# Reshaping an antibody Fv against a MaoC-like domain-containing protein

Target, a MaoC-like domain-containing protein from *Diplodia seriata*: MFDIRPKHPPDFTHTLVPTPSLLFRYSALTFNAHAIHLDPHYCRTVEGHRNLLFHGPLSFSLLATLLQNNLPPGRRIAQLEYRNLAPLYCDEPVKLCGRKADTSPSNGKSGGKGDKYEVWAETPEGGLAVKGTAYVIAA

Starting antibody Fv, heavy chain then light chain: VH: QVQLVQSGAEVKKPGSSVKVSCKASGGTFSNYYISWVRQAPGQGLEWMGGIIPKFDLTNYAQKFQGRVTITADESTSTAYMELSSLRSEDTAVYYCARAPIGVSSYYFDYWGRGTLVTVSS VL: DIQMTQSPSTLSASVGDRVTITCRASEGIINYLAWYQQKPGKAPKLLIYKASSLQSGVPSRFSGSRSGTEFTLTISSLQPDDFATYYCQQYFSLPFTFGGGTKVEIK

Backbone model:
């Protein structure tokens, strides 16, 4: 598996093991019936994946939730961008991670974007599967 | 039309260093995996390492760890590969190549034309 | 490291022939395999990715298949433009590795 490692340790984490029922419910809620999320035989025989793939947008939603739950009171996410770097699989641990990025104050000013956070998801092997950047402002 | 434009051929002495550039034109740069692959005369292809410029995430083949440095400049859409402590065995054509990032990605869809580096006494 | 064993190293064929080139991975790589064509003095060109997906602009006479850790590139009817060296490459894990190449010579 393509295996780039995180550059920094996380400040906060949450680990989950996605289940087939979780993926089914998310596909139903989003009207996304793609076989990679629903049919293990299709995954193995057509796409060459060992199991069902975890939805990219679900990983984004969970990373956003993790970040919001770990912000100081009165703070909110203003922007969150992300990229999928590697697949995440059903029935395997997904470690969701976040950290406050080091700020480099320019003359003591952070600009209008807010505080910078990094979020990511790790494979069971500790590789980067999802990488994102968030900006956090007063609510 | 994506093009990867590489710097010109170089002749180097053993023990010196070489830095090869790879500029992307006609396409995006920062959200891709940019790799360096070399080919000695009459030989096959050998992956050296790569970078995702947006995240400054680098990887190096173990064989080159400590001798190769891969960097990128997003403002000029240019990647660089520097190889130090050159030996005659390092005589090769050095290619940069681009791969999409993401699920089921990292195959090299566009290649530069190559830069010949000759290491001779 | 995953070793890619490619065969044959050289192949002679006539225009119109069906040509097959084989590549075996030393461990499981799923379908993370690409095929490249390289002509003398030129950079490699992507033909196939995900073991069997044809890159845009590549003629349909090229196809790829997988059986376990064994991968095949097929040219259904060899054309004069297909004289080249062909490489497989795994992109399942770092370091990325290439097969030794197959030189296809037109009789």

Binder residues carry the prefix H: or L:, and target residues have none. Numbering runs sequentially along each chain, so it is not a standard antibody scheme.

The site centers on the target's N-terminal loop, where Met1, Phe2 and Ile4 offer greasy surface and Lys7 a positive charge. Beside it lie a strand with Arg83, the loop residues Leu85 and Pro87, the stretch from Thr45 to His49, and the basic Lys131. The heavy chain covers Phe2, Ile4, Lys7 and the Arg83 strand, while the light chain covers Met1, Phe2 and the Glu47 to Gly48 edge.

Structures and outcomes alike are computed, not measured, so experiments could disagree with any binding effect described here. Each trial is compared with the parent sequence, meaning the best design so far.

## Trial 1: L:S93E

The L:S93E variant is predicted to bind the target far less avidly than the parent sequence, which therefore stays. L:Ser93, in CDR-L3, is a small residue resting against Met1. With Glu there, the model no longer places the complex reliably, so the new contacts cannot be read. A likely reason is that a larger, charged side chain suits the greasy Met1 poorly. The swap is made alone, so the loss is its own.

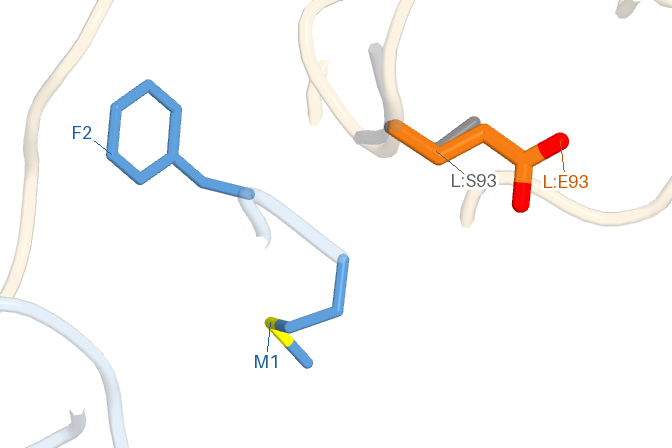
Close-up of L:S93E laid onto the earlier design's pose, with the old side chain gray, the new one orange, and target residues Met1 and Phe2 blue. In every panel, a dashed line is a polar contact in that particular model; some don't hold up in repeat predictions, and the text doesn't count them.

## Trial 2: H:I52D/L:L94P

H:I52D/L:L94P is predicted to disfavor complex formation, and the parent sequence is kept. H:Ile52 in CDR-H2 touches Ile4, and L:Leu94 in CDR-L3 touches Phe2. Both are greasy pairings, and neither replacement has a trustworthy modelled placement. Putting an acid opposite Ile4 probably hurts, but the trial does not separate the two swaps.

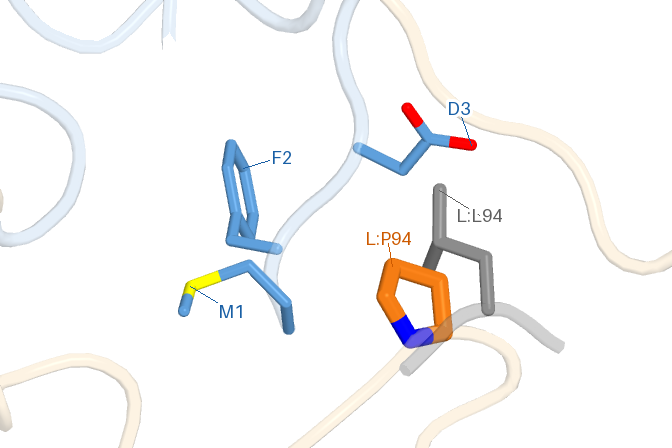
Close-up of L:L94P near Met1, Phe2 and Asp3.

## Trial 3: H:L57D/H:G102A

H:L57D/H:G102A is predicted to be highly unfavorable for binding, so neither swap is carried forward. H:Leu57, in CDR-H2, lies against Ile4, Lys7 and Leu128. H:Gly102, in CDR-H3, only grazes Asn84, Leu85 and Ala86. The variant's pose is too uncertain to show what replaces these contacts. Asp is charged and likely a poor partner for Ile4 and Leu128, though the added methyl at 102 may also contribute.

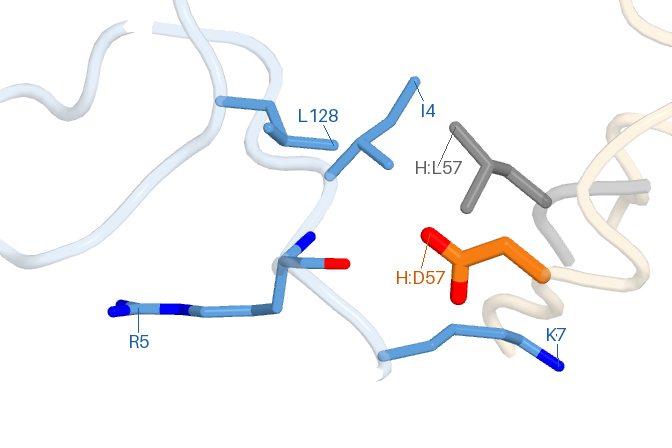
Close-up of H:L57D with target residues Ile4, Arg5, Lys7 and Leu128.

## Trial 4: H:L57Y/L:F96I

Carrying H:L57Y/L:F96I, the binder is predicted to attach to the target much less firmly, and the parent sequence stands. The first swap puts a bulkier, more polar ring where H:Leu57 meets Ile4, Lys7 and Leu128. The second removes an aromatic ring from CDR-L3, where L:Phe96 meets Phe2. The model cannot settle on a pose. A change of size at either position could be to blame, and the pair leaves that open.

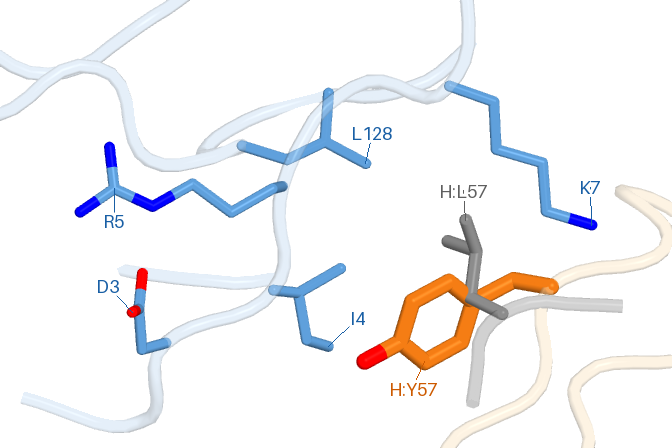
Close-up of H:L57Y with target residues Asp3, Ile4, Arg5, Lys7 and Leu128.

## Trial 5: H:Y106R/L:F92L

The H:Y106R/L:F92L variant is predicted to bind the target far less avidly than the parent sequence, which is retained. H:Tyr106, in CDR-H3, does two jobs: it covers Phe2 and Leu85, and its side chain hydrogen-bonds to the backbone of Leu85. L:Phe92, in CDR-L3, contacts Met1 and pairs backbone to backbone with Met1 and Phe2. No dependable pose emerges for the variant. Replacing an aromatic ring with a charged chain beside Phe2 and Leu85 is a plausible cause, but L:F92L may share it.

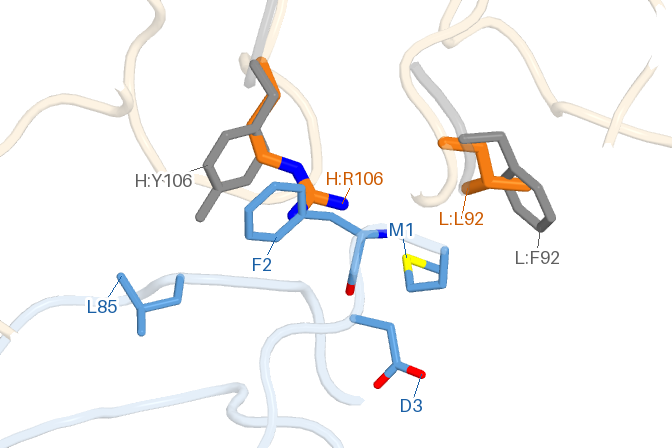
Close-up of H:Y106R and L:F92L laid onto the earlier design's pose, with Met1, Phe2, Asp3 and Leu85.

## Trial 6: H:N59D/H:I101V

H:N59D/H:I101V is predicted to leave complex formation about unaffected, and the parent sequence remains in place. H:Asn59, in CDR-H2, touches Ile4; as Asp, it sits near Asp3, a like charge. H:Ile101, in CDR-H3, covers Arg83 and Leu85, and Val keeps both contacts while its backbone gains a hydrogen bond to Arg83. Elsewhere, H:Asn31 trades its side-chain hydrogen bond to Arg83 for a backbone one, and the backbone of H:Asp56 gains one to Lys7. The acid's repulsion may offset the gains.

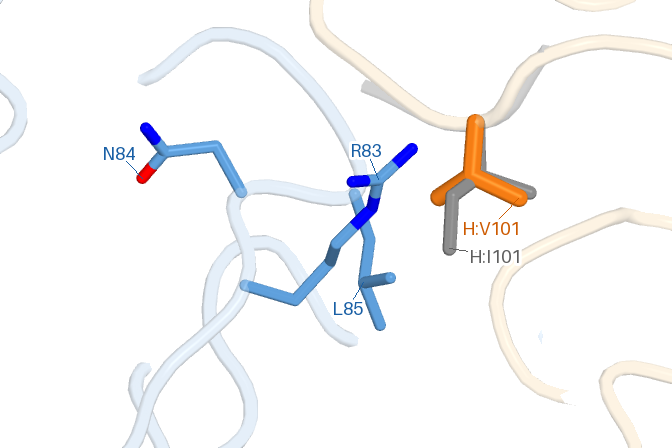
Close-up of H:I101V with target residues Arg83, Asn84 and Leu85.

## Trial 7: H:N31D/H:V103F

H:N31D/H:V103F is predicted to be favorable for binding, and both swaps enter the parent sequence. H:Asn31, in CDR-H1, hydrogen-bonds to Arg83 and lies against it. Asp keeps the packing but not that hydrogen bond. H:Val103, in CDR-H3, touches only Pro87, whereas Phe also reaches Asn84 and Ala86. On the light chain, L:Asn31 loses its hydrogen bond to the backbone of Glu47. The larger ring's wider contact probably helps, as may a negative charge near Arg83, but the two are not tested apart.

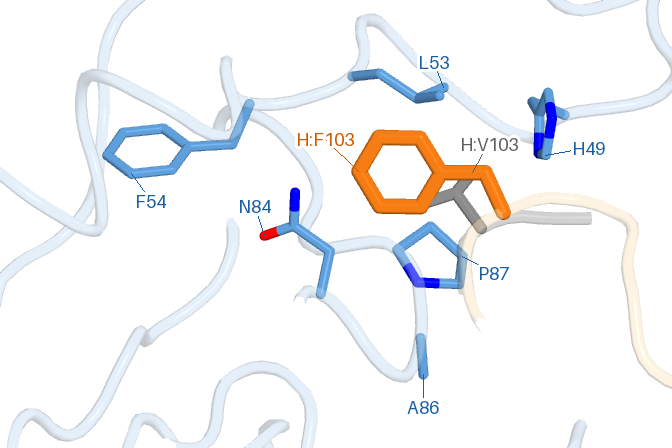
Close-up of H:V103F with target residues His49, Leu53, Phe54, Asn84, Ala86 and Pro87.

## Trial 8: L:I30V

Carrying L:I30V, the binder is predicted to attach to the target with about equal firmness, so the parent sequence does not change. Ile and Val at this CDR-L1 position both rest against Gly48, and they differ little in size or polarity. Nearby, L:Asn31 regains its hydrogen bond to the backbone of Glu47, L:Tyr32 gains one to His49, and L:Lys50 forms a salt bridge with Glu47. The contacts do not explain why these additions bring no predicted benefit.

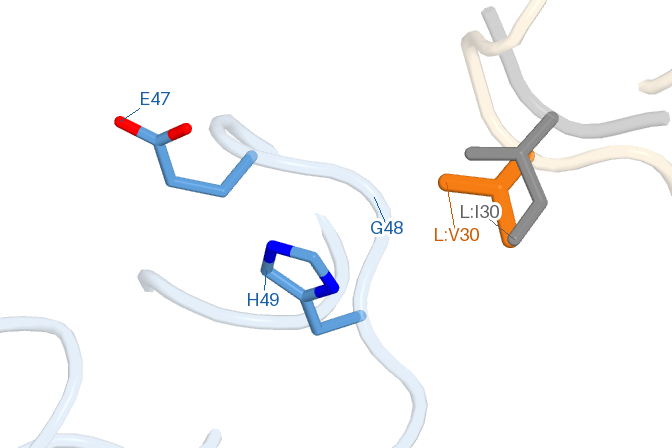
Close-up of L:I30V with target residues Glu47, Gly48 and His49.

## Trial 9: H:L57Y/L:F92V

The H:L57Y/L:F92V variant is predicted to bind the target far less avidly than the parent sequence, and both swaps are dropped. H:Leu57 still covers Ile4, Lys7 and Leu128, and L:Phe92 pairs through its backbone with Met1 and Phe2. The variant's pose is unreliable. H:L57Y now has two heavy predicted losses with different partners, which casts suspicion on it, yet L:F92V also gives up an aromatic ring.

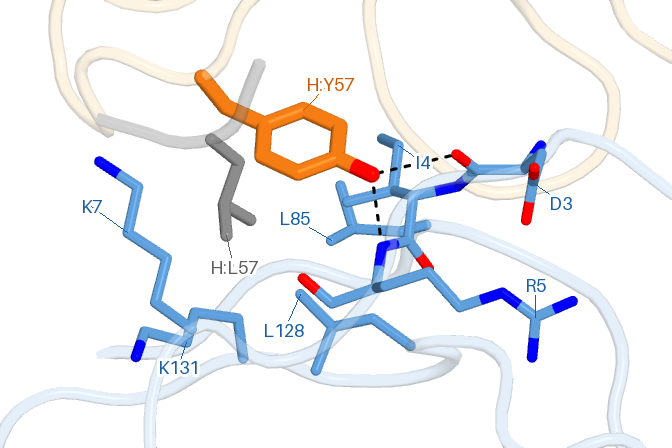
Close-up of H:L57Y with target residues Asp3, Ile4, Arg5, Lys7, Leu85, Leu128 and Lys131.

## Trial 10: H:I52W/L:Y32L

H:I52W/L:Y32L is predicted to strongly disfavor complex formation, leaving the parent sequence as it was. H:Ile52 touches Ile4, and L:Tyr32, in CDR-L1, touches Met1. The model offers no firm placement for either replacement. Trp is much larger than Ile and may not fit opposite Ile4, but the lost tyrosine could matter too.

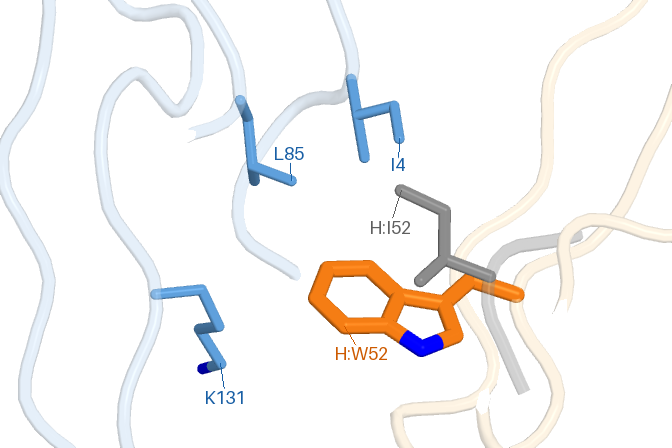
Close-up of H:I52W with target residues Ile4, Leu85 and Lys131.

## Trial 11: H:D56R/H:T58S

H:D56R/H:T58S is predicted to be highly unfavorable for binding, and the parent sequence holds. H:Asp56, in CDR-H2, forms a salt bridge with Lys7 and a backbone hydrogen bond to it. H:Thr58 makes only marginal contact with Ile4. The new arrangement cannot be read with confidence. Arg would set positive charge against positive charge at Lys7, the likelier source of the loss, since Thr to Ser is a mild change.

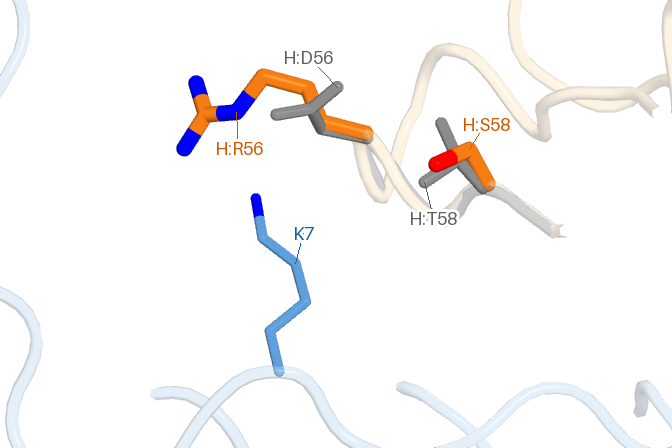
Close-up of H:D56R and H:T58S laid onto the earlier design's pose, with target residue Lys7.

## Trial 12: H:Y33W/H:F55Q

Carrying H:Y33W/H:F55Q, the binder is predicted to attach to the target with about equal firmness, and neither swap is adopted. H:Tyr33, in CDR-H1, covers Phe2; Trp adds Ile4. H:Phe55, in CDR-H2, lies across Arg83, Lys131 and Gly132, while Gln keeps only Lys131 and hydrogen-bonds to it. H:Ile52 loses its contact with Ile4. Gains and losses may simply cancel.

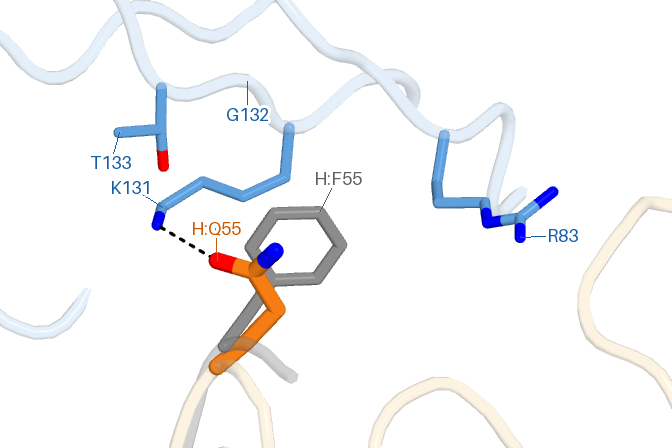
Close-up of H:F55Q with target residues Arg83, Lys131, Gly132 and Thr133.

## Trial 13: H:Y33F/L:I30V

The H:Y33F/L:I30V variant is predicted to bind the target more avidly than the parent sequence, and both swaps are carried forward. H:Tyr33 touches Phe2, and Phe touches both Phe2 and Ile4. L:Val30 stays against Gly48, as Ile did. L:I30V alone is predicted neutral in this same parent, so H:Y33F probably matters more, perhaps because a less polar ring suits Phe2 and Ile4. It is not tested alone.

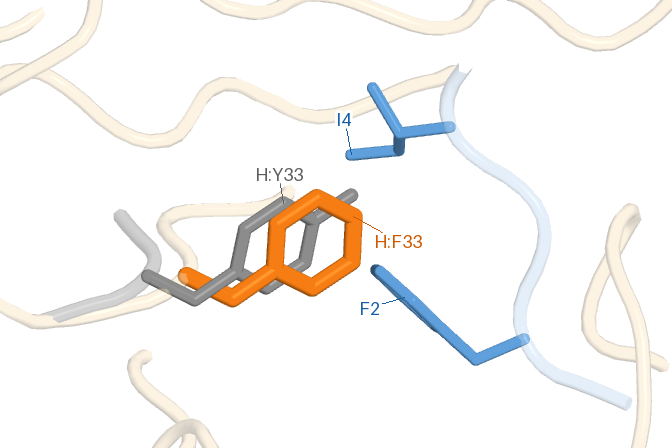
Close-up of H:Y33F with target residues Phe2 and Ile4.

## Trial 14: H:Y106Q/L:F92Y

H:Y106Q/L:F92Y is predicted to strongly disfavor complex formation, and the parent sequence is unchanged. Gln at H:106 still touches Phe2 but loses both the packing on Leu85 and the hydrogen bond to its backbone. L:Tyr92 contacts Met1 and shifts its backbone pairing from Phe2 to Met1. H:Phe103 also lets go of Asn84. Losing the aromatic ring at H:106 is the likelier cause, though L:F92Y is not cleared.

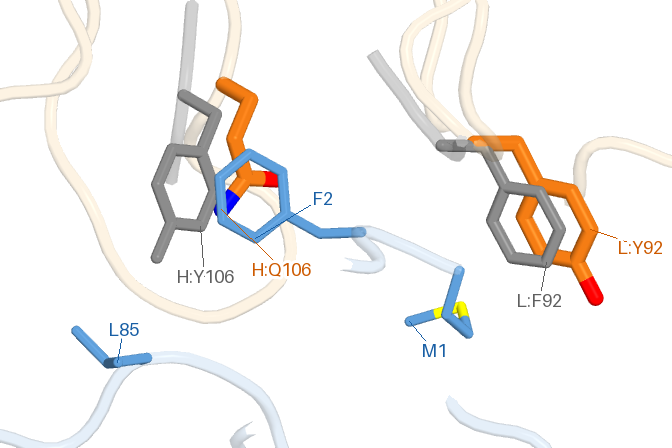
Close-up of H:Y106Q and L:F92Y with target residues Met1, Phe2 and Leu85.

## Trial 15: L:F92W

L:F92W is predicted to be favorable for binding, and it joins the parent sequence. L:Phe92 pairs through its backbone with Phe2. Trp pairs with both Met1 and Phe2 and covers Met1 and Pro87. L:Asn31 gains backbone pairing with Glu47, L:Tyr32 reaches His49, and framework L:Arg66 hydrogen-bonds to the backbone of Thr45. H:Phe103 gives up Asn84 and Ala86. The larger aromatic surface probably outweighs that, and here the swap stands alone.

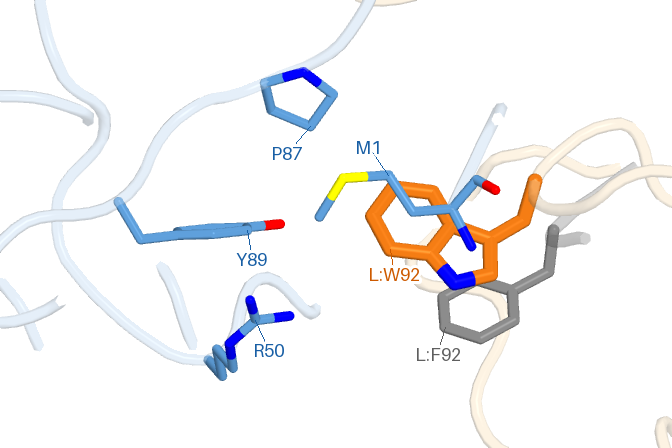
Close-up of L:F92W with target residues Met1, Arg50, Pro87 and Tyr89.

## Trial 16: H:D31Q/L:W92L

Carrying H:D31Q/L:W92L, the binder is predicted to attach to the target much less firmly, so the parent sequence is kept. H:Asp31 has a salt bridge with Arg83, which Gln replaces with a hydrogen bond. L:Leu92 loses the contacts with Met1 and Pro87 and pairs only with Phe2. L:Val30 and L:Tyr32 leave His49, and L:Asn31 loses its pairing with Glu47. H:Asn59 gains a hydrogen bond to the backbone of Asp3, and H:Phe103 regains Asn84 and Ala86. Lost charge pairing and lost aromatic surface are both plausible reasons, and they cannot be separated.

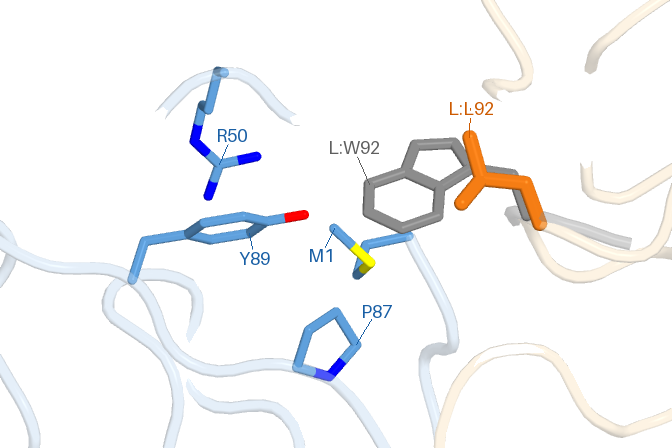
Close-up of L:W92L with target residues Met1, Arg50, Pro87 and Tyr89.

## The resulting design

The best design carries H:N31D, H:Y33F, H:V103F, L:I30V and L:F92W, and is predicted to bind far more strongly than the starting Fv.

Final antibody Fv, heavy chain then light chain: VH: QVQLVQSGAEVKKPGSSVKVSCKASGGTFSDYFISWVRQAPGQGLEWMGGIIPKFDLTNYAQKFQGRVTITADESTSTAYMELSSLRSEDTAVYYCARAPIGFSSYYFDYWGRGTLVTVSS VL: DIQMTQSPSTLSASVGDRVTITCRASEGIVNYLAWYQQKPGKAPKLLIYKASSLQSGVPSRFSGSRSGTEFTLTISSLQPDDFATYYCQQYWSLPFTFGGGTKVEIK

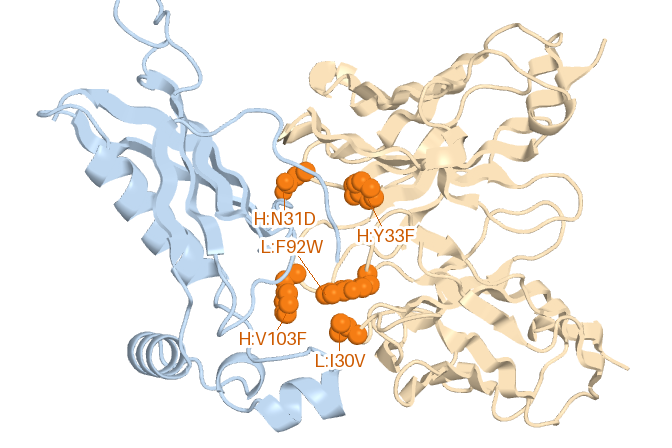
The whole final complex, with the target pale blue, the binder pale orange, and the side chains that differ from the start shown as orange spheres.

## What this target wants from a binder

The predictions favor greasy and aromatic side chains around the N-terminal loop. L:92 is the clearest case: Trp helps on its own, while Leu, Val and Tyr appear only in losing pairs. H:106 favors Tyr, which covers Phe2 and Leu85; Arg and Gln both fare badly, again in pairs. H:33 seems to prefer Phe, and H:103 a large ring near Pro87, though neither is isolated.

H:57 and H:52 favor keeping Leu and Ile. Asp and the bulkier aromatics tried there all come with predicted losses, always alongside another swap. L:93 favors a small residue over Glu, a result that does stand alone.

Charge should complement the target's basic residues: an acid at H:56 for Lys7, and probably one at H:31 for Arg83. Avoid positive charge facing Lys7, and be wary of acids against Ile4 or Met1. L:30 tolerates either Ile or Val.